User: What chemical problem does this site on a DUF4258 domain-containing protein from the Microgenomates group pose for an antibody Fv?

Target: MKKIVYTKHAEGKLERLRRVGSKVSKNLVAETVFEPENIDFEIDYPKIIASRPLDKLHILRVVFRYEDDKIIIVTLYPARKGRYYESKKN

Starting design: VH: QVQLVQSGAEVKKPGASVKVSCKASGYTFTFYAIHWVRQAPGQGLEWMGYISSSGDYTKYHQNFKDRVTMTRDTSISTAYMELSRLRSDDTAVYYCARVDERLPFVPGFGYWGQGTTVTVSS VL: DIVMSQSPSSLSASVGDRVTITCKSSQSISVIYYNINYLAWYQQKPGKSPKLLIYWANTLASGVPDRFSGSGSGTDFTLTISSLQPEDFATYYCQQSYNGYTFGQGTKLEIK

The two are predicted to dock like this:
């Protein structure tokens, strides 16, 4: 099993979101990486952008890359649904 | 050893609901989603949906979206699938399943419950 | 939904035979940058749960005999059993996980 490692930037974003009452957590970030609703391998290559629903109006986007046996979380942020991809009805 | 142990067989009348349980052991329950797949007699496998590892997100196949509810209780490592407004064509074996390993590129379902037979008849 | 079509629907074979089963998706299920195909193969015996054989089109699941192999990319995939054993008589399903999850209709492999 590959280990998830956070950059200082990603840790800071996660902490800021936690302080304002966001549901974003390391577990939710891992869910997004392993169970994405949408994944984009091209736009920010070699980084990968995975997305999943966060709340009624927003998705969580997680930017990561592979490095050896690690998954490096580069950054993460909420965004509005529909801005980056259309969710399919199931 | 990873195990998924499901609740026993159910006989229901049309219009009723059924709630199938899936108790997980041998792994960290909160690391994996639980998927539900059914199989009508003599038919193939039909994916119904999943509940995320945290339990805060569900995705249902369109055929079940209006009738299915998937939940999980982390305190007892158990997932549930409830199907309402049952019809005779809901007669099937219902399975819970988990992906083989926690990987960024979704692998196949490596672990399955033993199945729960639900019979819907008048 | 991405439709998964298996061929043949059923097949009779003898112990020791080489068997191939094909699976075709209605659209590509490949990620070229990582050489990954979102295609899995399962074996199911009557009254039993499915058993994962292969994922990512050609990666053998743990504990699966090496007489099972998978190949293909894009829309066309093949499961091969190099030398059929008595325990291999079962129904085989392919499954995509590229967008949602859909199974092929199954291929029943019977003893001749």
């Amino acid at each position: 099993m590959k280990k998830i490692v956070y950059t200082k930037h990603a840790e800071g974003k996660l902490e800021r979101l936690r302080r304002v009452g966001s549901k974003v957590s390391k577990n939710l970030v891992a869910e997004t990486v392993f169970e994405p609703e949408n994944i984009d391998f091209e736009i920010d290559y070699p980084k990968i952008i995975a997305s999943r629903p966060l709340d009624k109006l927003h998705i969580l986007r997680v930017v990561f890359r592979y490095e050896d046996d690690k998954i490096i979380i580069v950054t993460l942020y909420p965004a509005r649904k529909g801005r980056y991809y259309e969710s399919k009805k199931n | 050893q990873v195990q998924l142990v499901q609740s026993g067989a159910e006989v229901k009348k049309p219009g009723a609901s059924v709630k199938v349980s899936c108790k997980a052991s041998g792994y960290t329950f909160t690391f994996y989603a639980i998927h539900w797949v059914r199989q009508a007699p003599g038919q193939g496998l039909e994916w119904m949906g999943y509940i995320s590892s945290s339990g805060d997100y569900t995705k249902y196949h369109q055929n079940f979206k209006d009738r299915v509810t998937m939940t999980r209780d982390t305190s007892i490592s158990t997932a549930y699938m409830e199907l309402s407004r049952l019809r005779s064509d809901d007669t099937a074996v219902y399975y819970c399943a988990r992906v083989d390993e926690r990987l960024p590129f979704v692998p196949g379902f490596g672990y399955w419950g033993q199945g729960t037979t639900v019979t819907v008849s008048s | 939904d991405i439709v998964m079509s298996q061929s043949p629907s059923s097949l009779s074979a003898s112990v020791g035979d080489r068997v191939t089963i094909t699976c075709k998706s209605s659209q590509s299920i490949s990620v070229i940058y990582y050489n990954i195909n979102y295609l899995a193969w399962y074996q199911q015996k009557p009254g039993k749960s499915p058993k994962l054989l292969i994922y990512w089109a050609n990666t053998l699941a743990s504990g699966v005999p090496d007489r099972f192999s998978g190949s293909g990319s894009g829309t066309d995939f093949t499961l091969t059993i190099s030398s059929l054993q008595p325990e291999d008589f079962a129904t085989y399903y392919c499954q995509q996980s590229y967008n949602g999850y859909t199974f092929g209709q199954g291929t029943k492999l019977e003893i001749k």

Reply: The site sets acidic side chains beside exposed aromatic ones, so a binder must offer hydrogen bonds to carboxylates while covering greasy rings. In the starting design, our first template, CDR-H1 and CDR-H2 meet target E31, E35 and E37, while CDR-H3 and CDR-L1 cover target F34, F41 and Y66.

All structures and effects on binding here are a prediction model's plausible guesses, not measurements. Numbering is sequential along each chain, rather than by an antibody scheme. Binder residues carry VH or VL, and the rest are the target's.

User: Say what VH Y57F does to the interaction with the target.

Reply: It is predicted to loosen the interaction, so the template stays. VH Y57 in CDR-H2 hydrogen-bonds to E37 and rests against R52 and P53. Phenylalanine keeps the ring but lacks the hydroxyl, which suggests that the bond to E37 matters. The variant cannot be placed reliably on the target, so its contacts are unknown.

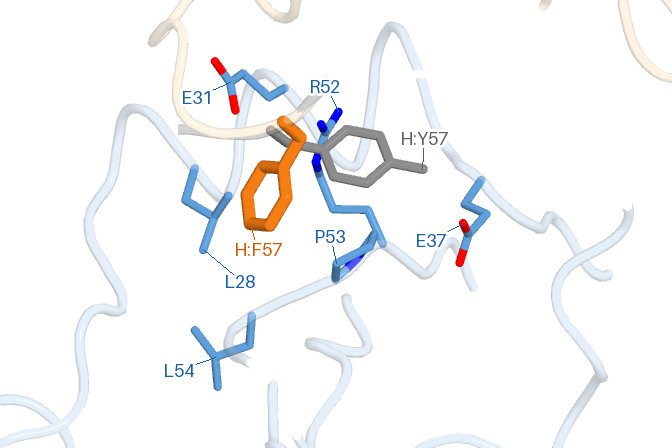
VH Y57F near target E37, R52 and P53, with the old side chain gray, the new one orange and target residues blue. These views use one predicted model apiece and draw its polar contacts as dashes; a bond that most other predictions lack is treated as absent in the text.

User: Do VH D56S and VH L103N make this binder stickier?

Reply: Yes, it is predicted to be stickier, and this variant becomes the template. In CDR-H2, VH D56 has no stable contact, whereas serine hydrogen-bonds to E31 and removes a negative charge near that glutamate. In CDR-H3, VH L103 only grazes F34, whereas asparagine hydrogen-bonds to Y66. Either substitution, or both, could account for the gain.

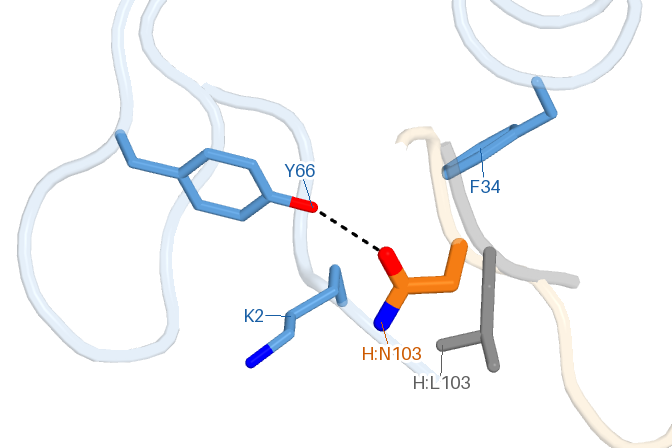
VH L103N with target K2, F34 and Y66.

User: Would dropping VH Y50V plus VL Y33F from the panel mean missing a better binder?

Reply: No, predicted binding declines, so it can go. VH Y50 in CDR-H2 brushes E35 and P36, while the shorter valine makes no lasting contact. VL Y33 in CDR-L1 lies against E42 and Y45, while phenylalanine keeps only Y45. A hydrogen bond from the VH T58 backbone to N90 also disappears. Thinner coverage may explain the decline, but the two substitutions cannot be separated.

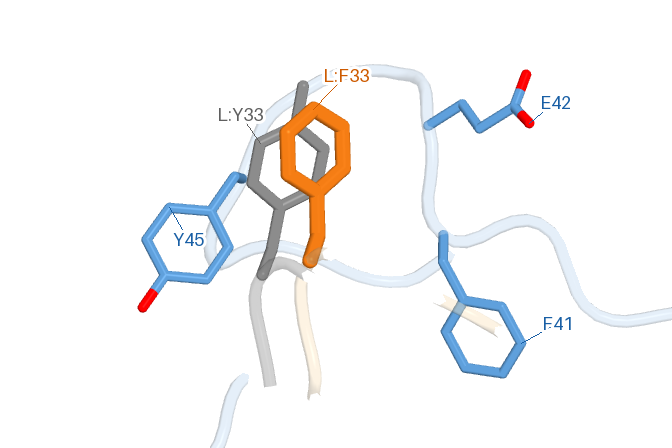
VL Y33F with target F41, E42 and Y45.

User: Is the VH R102G variant predicted to strengthen or weaken binding?

Reply: It is predicted to weaken it greatly, and is set aside. VH R102 in CDR-H3 packs against M1 and F34, and with glycine no dependable binding pose emerges. Arginine's long chain and flat end can cover hydrophobic surface. Glycine removes that cover and may also make the loop floppier.

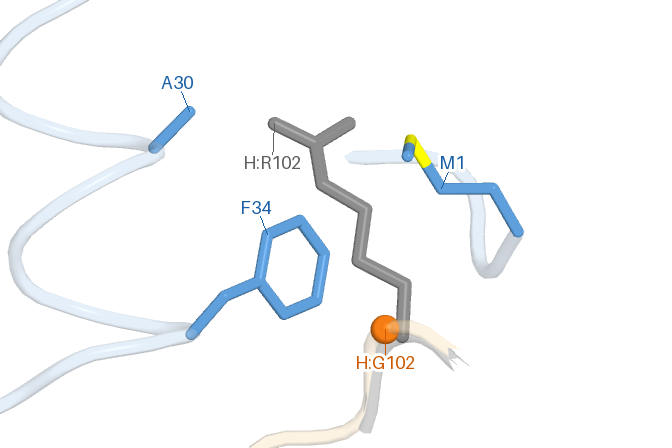
VH R102G with target M1, A30 and F34.

User: Is VH S52D with VH R102V tolerated without loss of affinity?

Reply: No, much of the predicted affinity is lost, and the template stands. VH S52 in CDR-H2 sits against E31, so aspartate would bring like charges together. Valine at VH 102 probably lacks arginine's reach toward M1 and F34. Both are inferences from the template, since the variant's pose is uncertain.

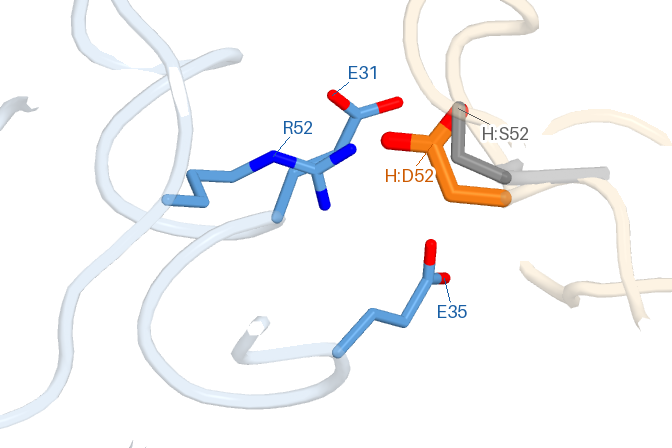
VH S52D with target E31, E35 and R52, the variant laid onto the earlier design's pose.

User: What does VH Y32K do to the interaction?

Reply: It loosens the modelled interaction sharply, so the tyrosine stays. VH Y32 in CDR-H1 makes only glancing contact with E35, and the lysine variant has no trustworthy pose. So light a contact does not explain the loss, though the ring might support the neighbouring loops. A positive charge near a glutamate is no guarantee of a gain.

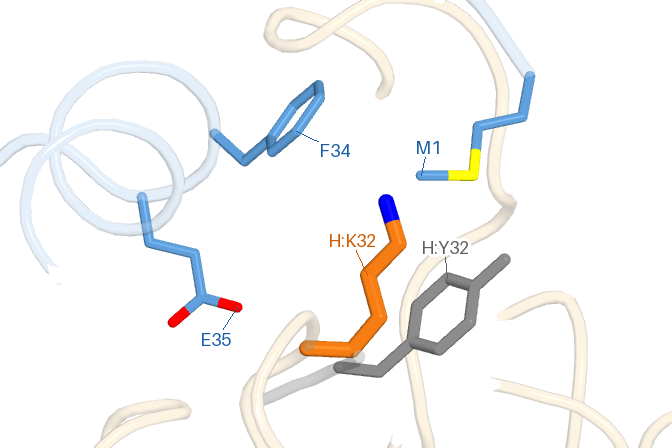
VH Y32K with target M1, F34 and E35.

User: Does VL Y38F make the binder stickier?

Reply: Yes, far stickier by prediction, and it becomes the template. This CDR-L1 residue lies against F41 with or without its hydroxyl. Elsewhere, VH Y50 gains a hydrogen bond to the E35 backbone, while VH T58 loses its bond to N90, VH P104 its packing against Y66, and VL Y34 its packing against F41. A less polar ring may be easier to bury beside F41, but the contacts do not clearly explain so large a gain.

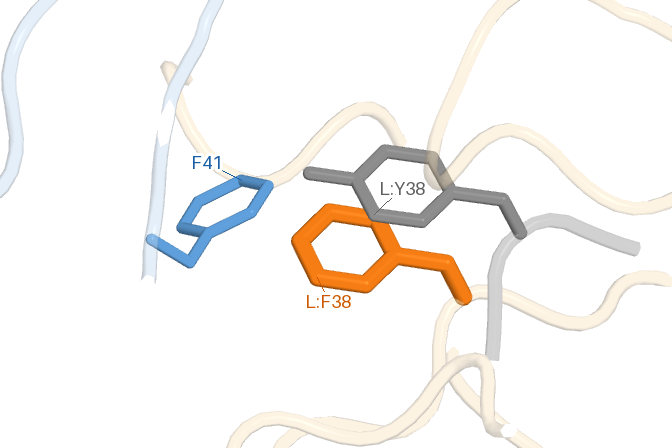
VL Y38F with target F41.

User: If I leave VL Y33N off the panel, do I miss a better binder?

Reply: No, it is expected to bind about the same, and the template is unchanged. VL Y33 now hydrogen-bonds through its backbone to Y45 and leans on Y45 and P46. Asparagine keeps just the packing against Y45. The VH Y50 bond to E35 and the VH F105 contact with I48 go, while VH T58 regains N90 and VL Y34 regains F41. These shifts may offset one another.

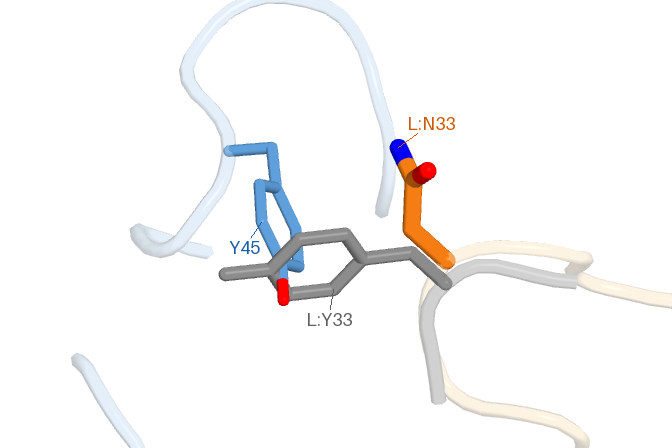
VL Y33N with target Y45, the old binder laid onto the new pose.

User: Is VH S52D with VH R102K predicted to strengthen or weaken binding?

Reply: The prediction is much weaker binding, so neither is kept. Lysine still covers M1 and F34. VH S52 lightly touches E31, E35 and R52, while aspartate forms a salt bridge with R52 but sits close to the negative E31. VH S53 loses its hydrogen bond to E31, VH Y50 its bond to E35, and VH A33 its packing there. Repulsion plausibly outweighs the salt bridge, although the lysine may contribute.

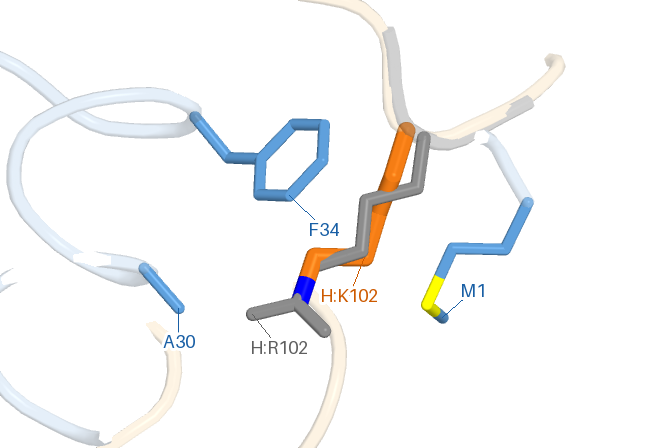
VH R102K with target M1, A30 and F34.

User: Are VH S54G and VL Y34G tolerated together?

Reply: No, computed affinity falls steeply, and the template remains. In CDR-H2, glycine at VH 54 keeps the backbone hydrogen bond to E31 but loses the one from serine's hydroxyl. In CDR-L1, VL Y34 bonds to the backbones of P46 and Y66 and nestles against I48 and Y66, all of which glycine gives up. VH A33 packing and the VH Y50 bond at E35 also go, though VH T58 regains N90. The tyrosine looks like the larger loss, but this pair cannot establish that.

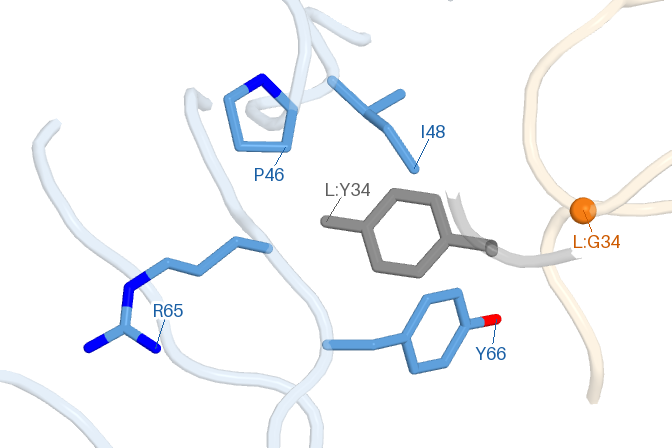
VL Y34G with target P46, I48 and Y66.

User: Say what VH N103S plus VL Y98L does to the interaction.

Reply: Nothing notable; the predicted interaction holds, and the template is kept. VH N103, which now rests against K2, becomes a serine that skims F34. VL Y98 in CDR-L3 presses on F41, which leucine hardly reaches. VL Y34 picks up contact with F41, perhaps compensating, while VH F105 loses I48. Neither replaced side chain appears essential.

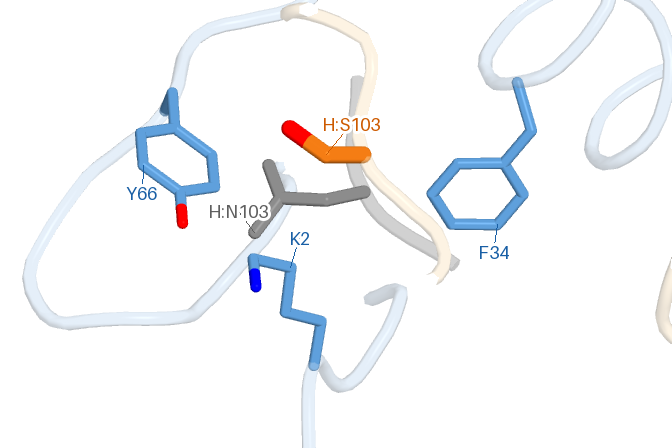
VH N103S with target K2, F34 and Y66.

User: Does combining VL Y33N with VL Y98L make the binder stickier?

Reply: No, it is modelled as about equally sticky, and neither carries forward. Again asparagine keeps only the Y45 packing, and leucine just grazes F41. VH Y50 loses its bond to E35, but VH N103 hydrogen-bonds to Y66, VH P104 meets Y66, and VL Y34 meets F41. The interface seems able to resettle without these two rings.

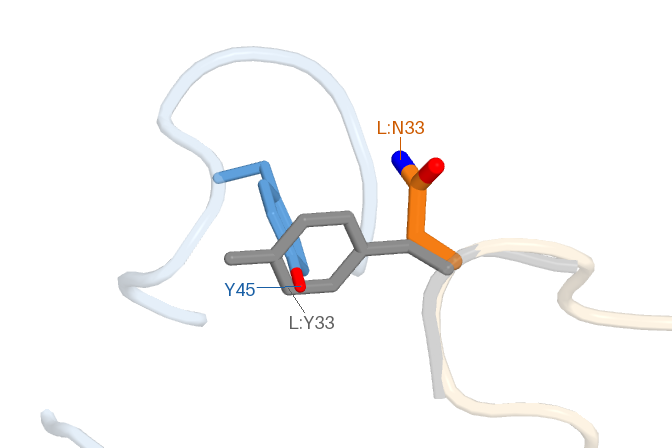
VL Y33N beside target Y45, with the old binder laid onto the new pose.

User: Would skipping VH S56Y with VH N103K cost me a better binder?

Reply: No, predicted binding drops a long way, so it can be skipped. VH S56 hydrogen-bonds to R52 in this template, while tyrosine finds no steady partner. Lysine at VH 103 trades packing against K2 for faint contact with K2 and F34. VH S52 gains a bond to E31, but VH A33 packing and the VH Y50 bond at E35 are lost. Excess bulk in CDR-H2 or positive charge near K2 could be responsible.

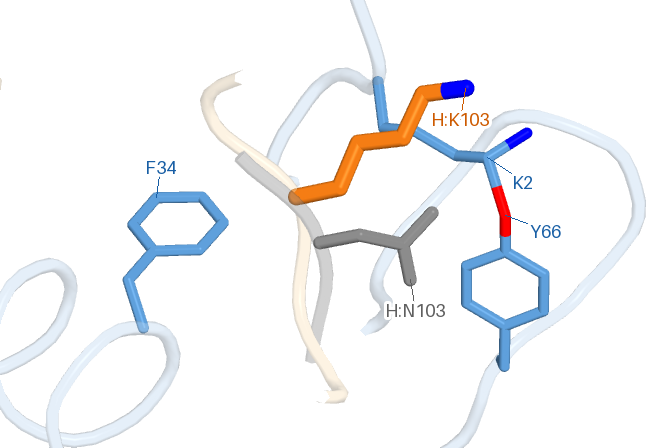
VH N103K with target K2, F34 and Y66.

User: Should VH R102H with VH F105D strengthen or weaken binding?

Reply: It is predicted to weaken it severely, leaving the template as it is. These CDR-H3 residues cover hydrophobic surface, VH R102 at M1 and F34, and VH F105 at F41, I48 and Y66. No convincing pose emerges for the variant. Histidine is shorter than arginine, and aspartate would be costly to bury among those rings, so both may contribute.

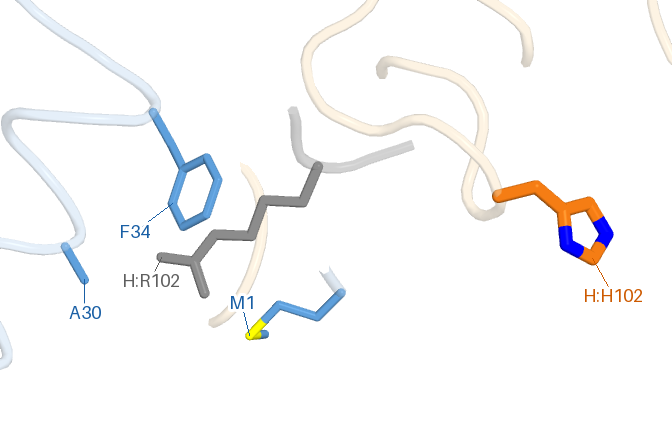
VH R102H with target M1, A30 and F34, the variant laid onto the earlier design's pose.

User: Is VH F31E with VH D100L tolerated without loss of affinity?

Reply: Yes, and predicted affinity even improves, making this the template. VH F31 in CDR-H1 lies against M1, whereas glutamate only brushes M1 and E35. At VH 100 in CDR-H3, neither aspartate nor leucine has a stable target contact. These contacts do not explain the gain, and neither substitution can take the credit alone.

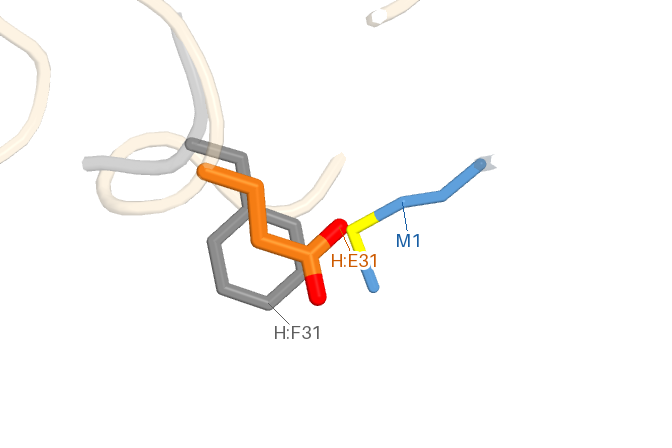
VH F31E with target M1.

User: Which design comes out best, and what does this target want from a binder?

Reply: The best carries VH F31E, VH D56S, VH D100L, VH L103N and VL Y38F. It is predicted to bind far better than the start, with a confidently modelled interface.

Final design: VH: QVQLVQSGAEVKKPGASVKVSCKASGYTFTEYAIHWVRQAPGQGLEWMGYISSSGSYTKYHQNFKDRVTMTRDTSISTAYMELSRLRSDDTAVYYCARVLERNPFVPGFGYWGQGTTVTVSS VL: DIVMSQSPSSLSASVGDRVTITCKSSQSISVIYYNINFLAWYQQKPGKSPKLLIYWANTLASGVPDRFSGSGSGTDFTLTISSLQPEDFATYYCQQSYNGYTFGQGTKLEIK

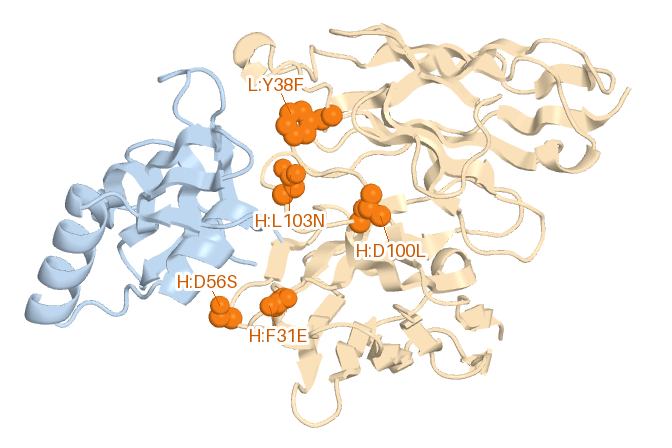
The whole final complex, with the target pale blue, the binder pale orange and side chains that differ from the start as orange spheres.

Along the acidic stretch, the predictions favor neutral hydrogen-bonding groups. Small serines at VH 53 and VH 54 meet E31, VH S56 meets nearby R52, and the VH A33 backbone meets E35. Tyrosine is preferred to phenylalanine at VH 57, facing E37. VH Y50 bonds to the E35 backbone, although some variants lose that bond at no evident cost.

Over the hydrophobic surface, they favor long or ring-shaped side chains: VH R102 across M1 and F34, VH F105 among F41, I48 and Y66, and phenylalanine over tyrosine at VL 38. VL Y34 supplies both packing and bonds to the target backbone. VH P104 fits against V33, F34, F64 and I71, though no variant tests it. There is more freedom at VL 33, VL 98 and VH 103, where the smaller side chains tried leave predicted binding about level.

The predictions argue against lysine at VH 32 and glycine at VH 102. On the less direct evidence of paired substitutions, they also disfavor aspartate at VH 52 or VH 105, bulk at VH 56, lysine at VH 103, and glycine at VH 54 or VL 34.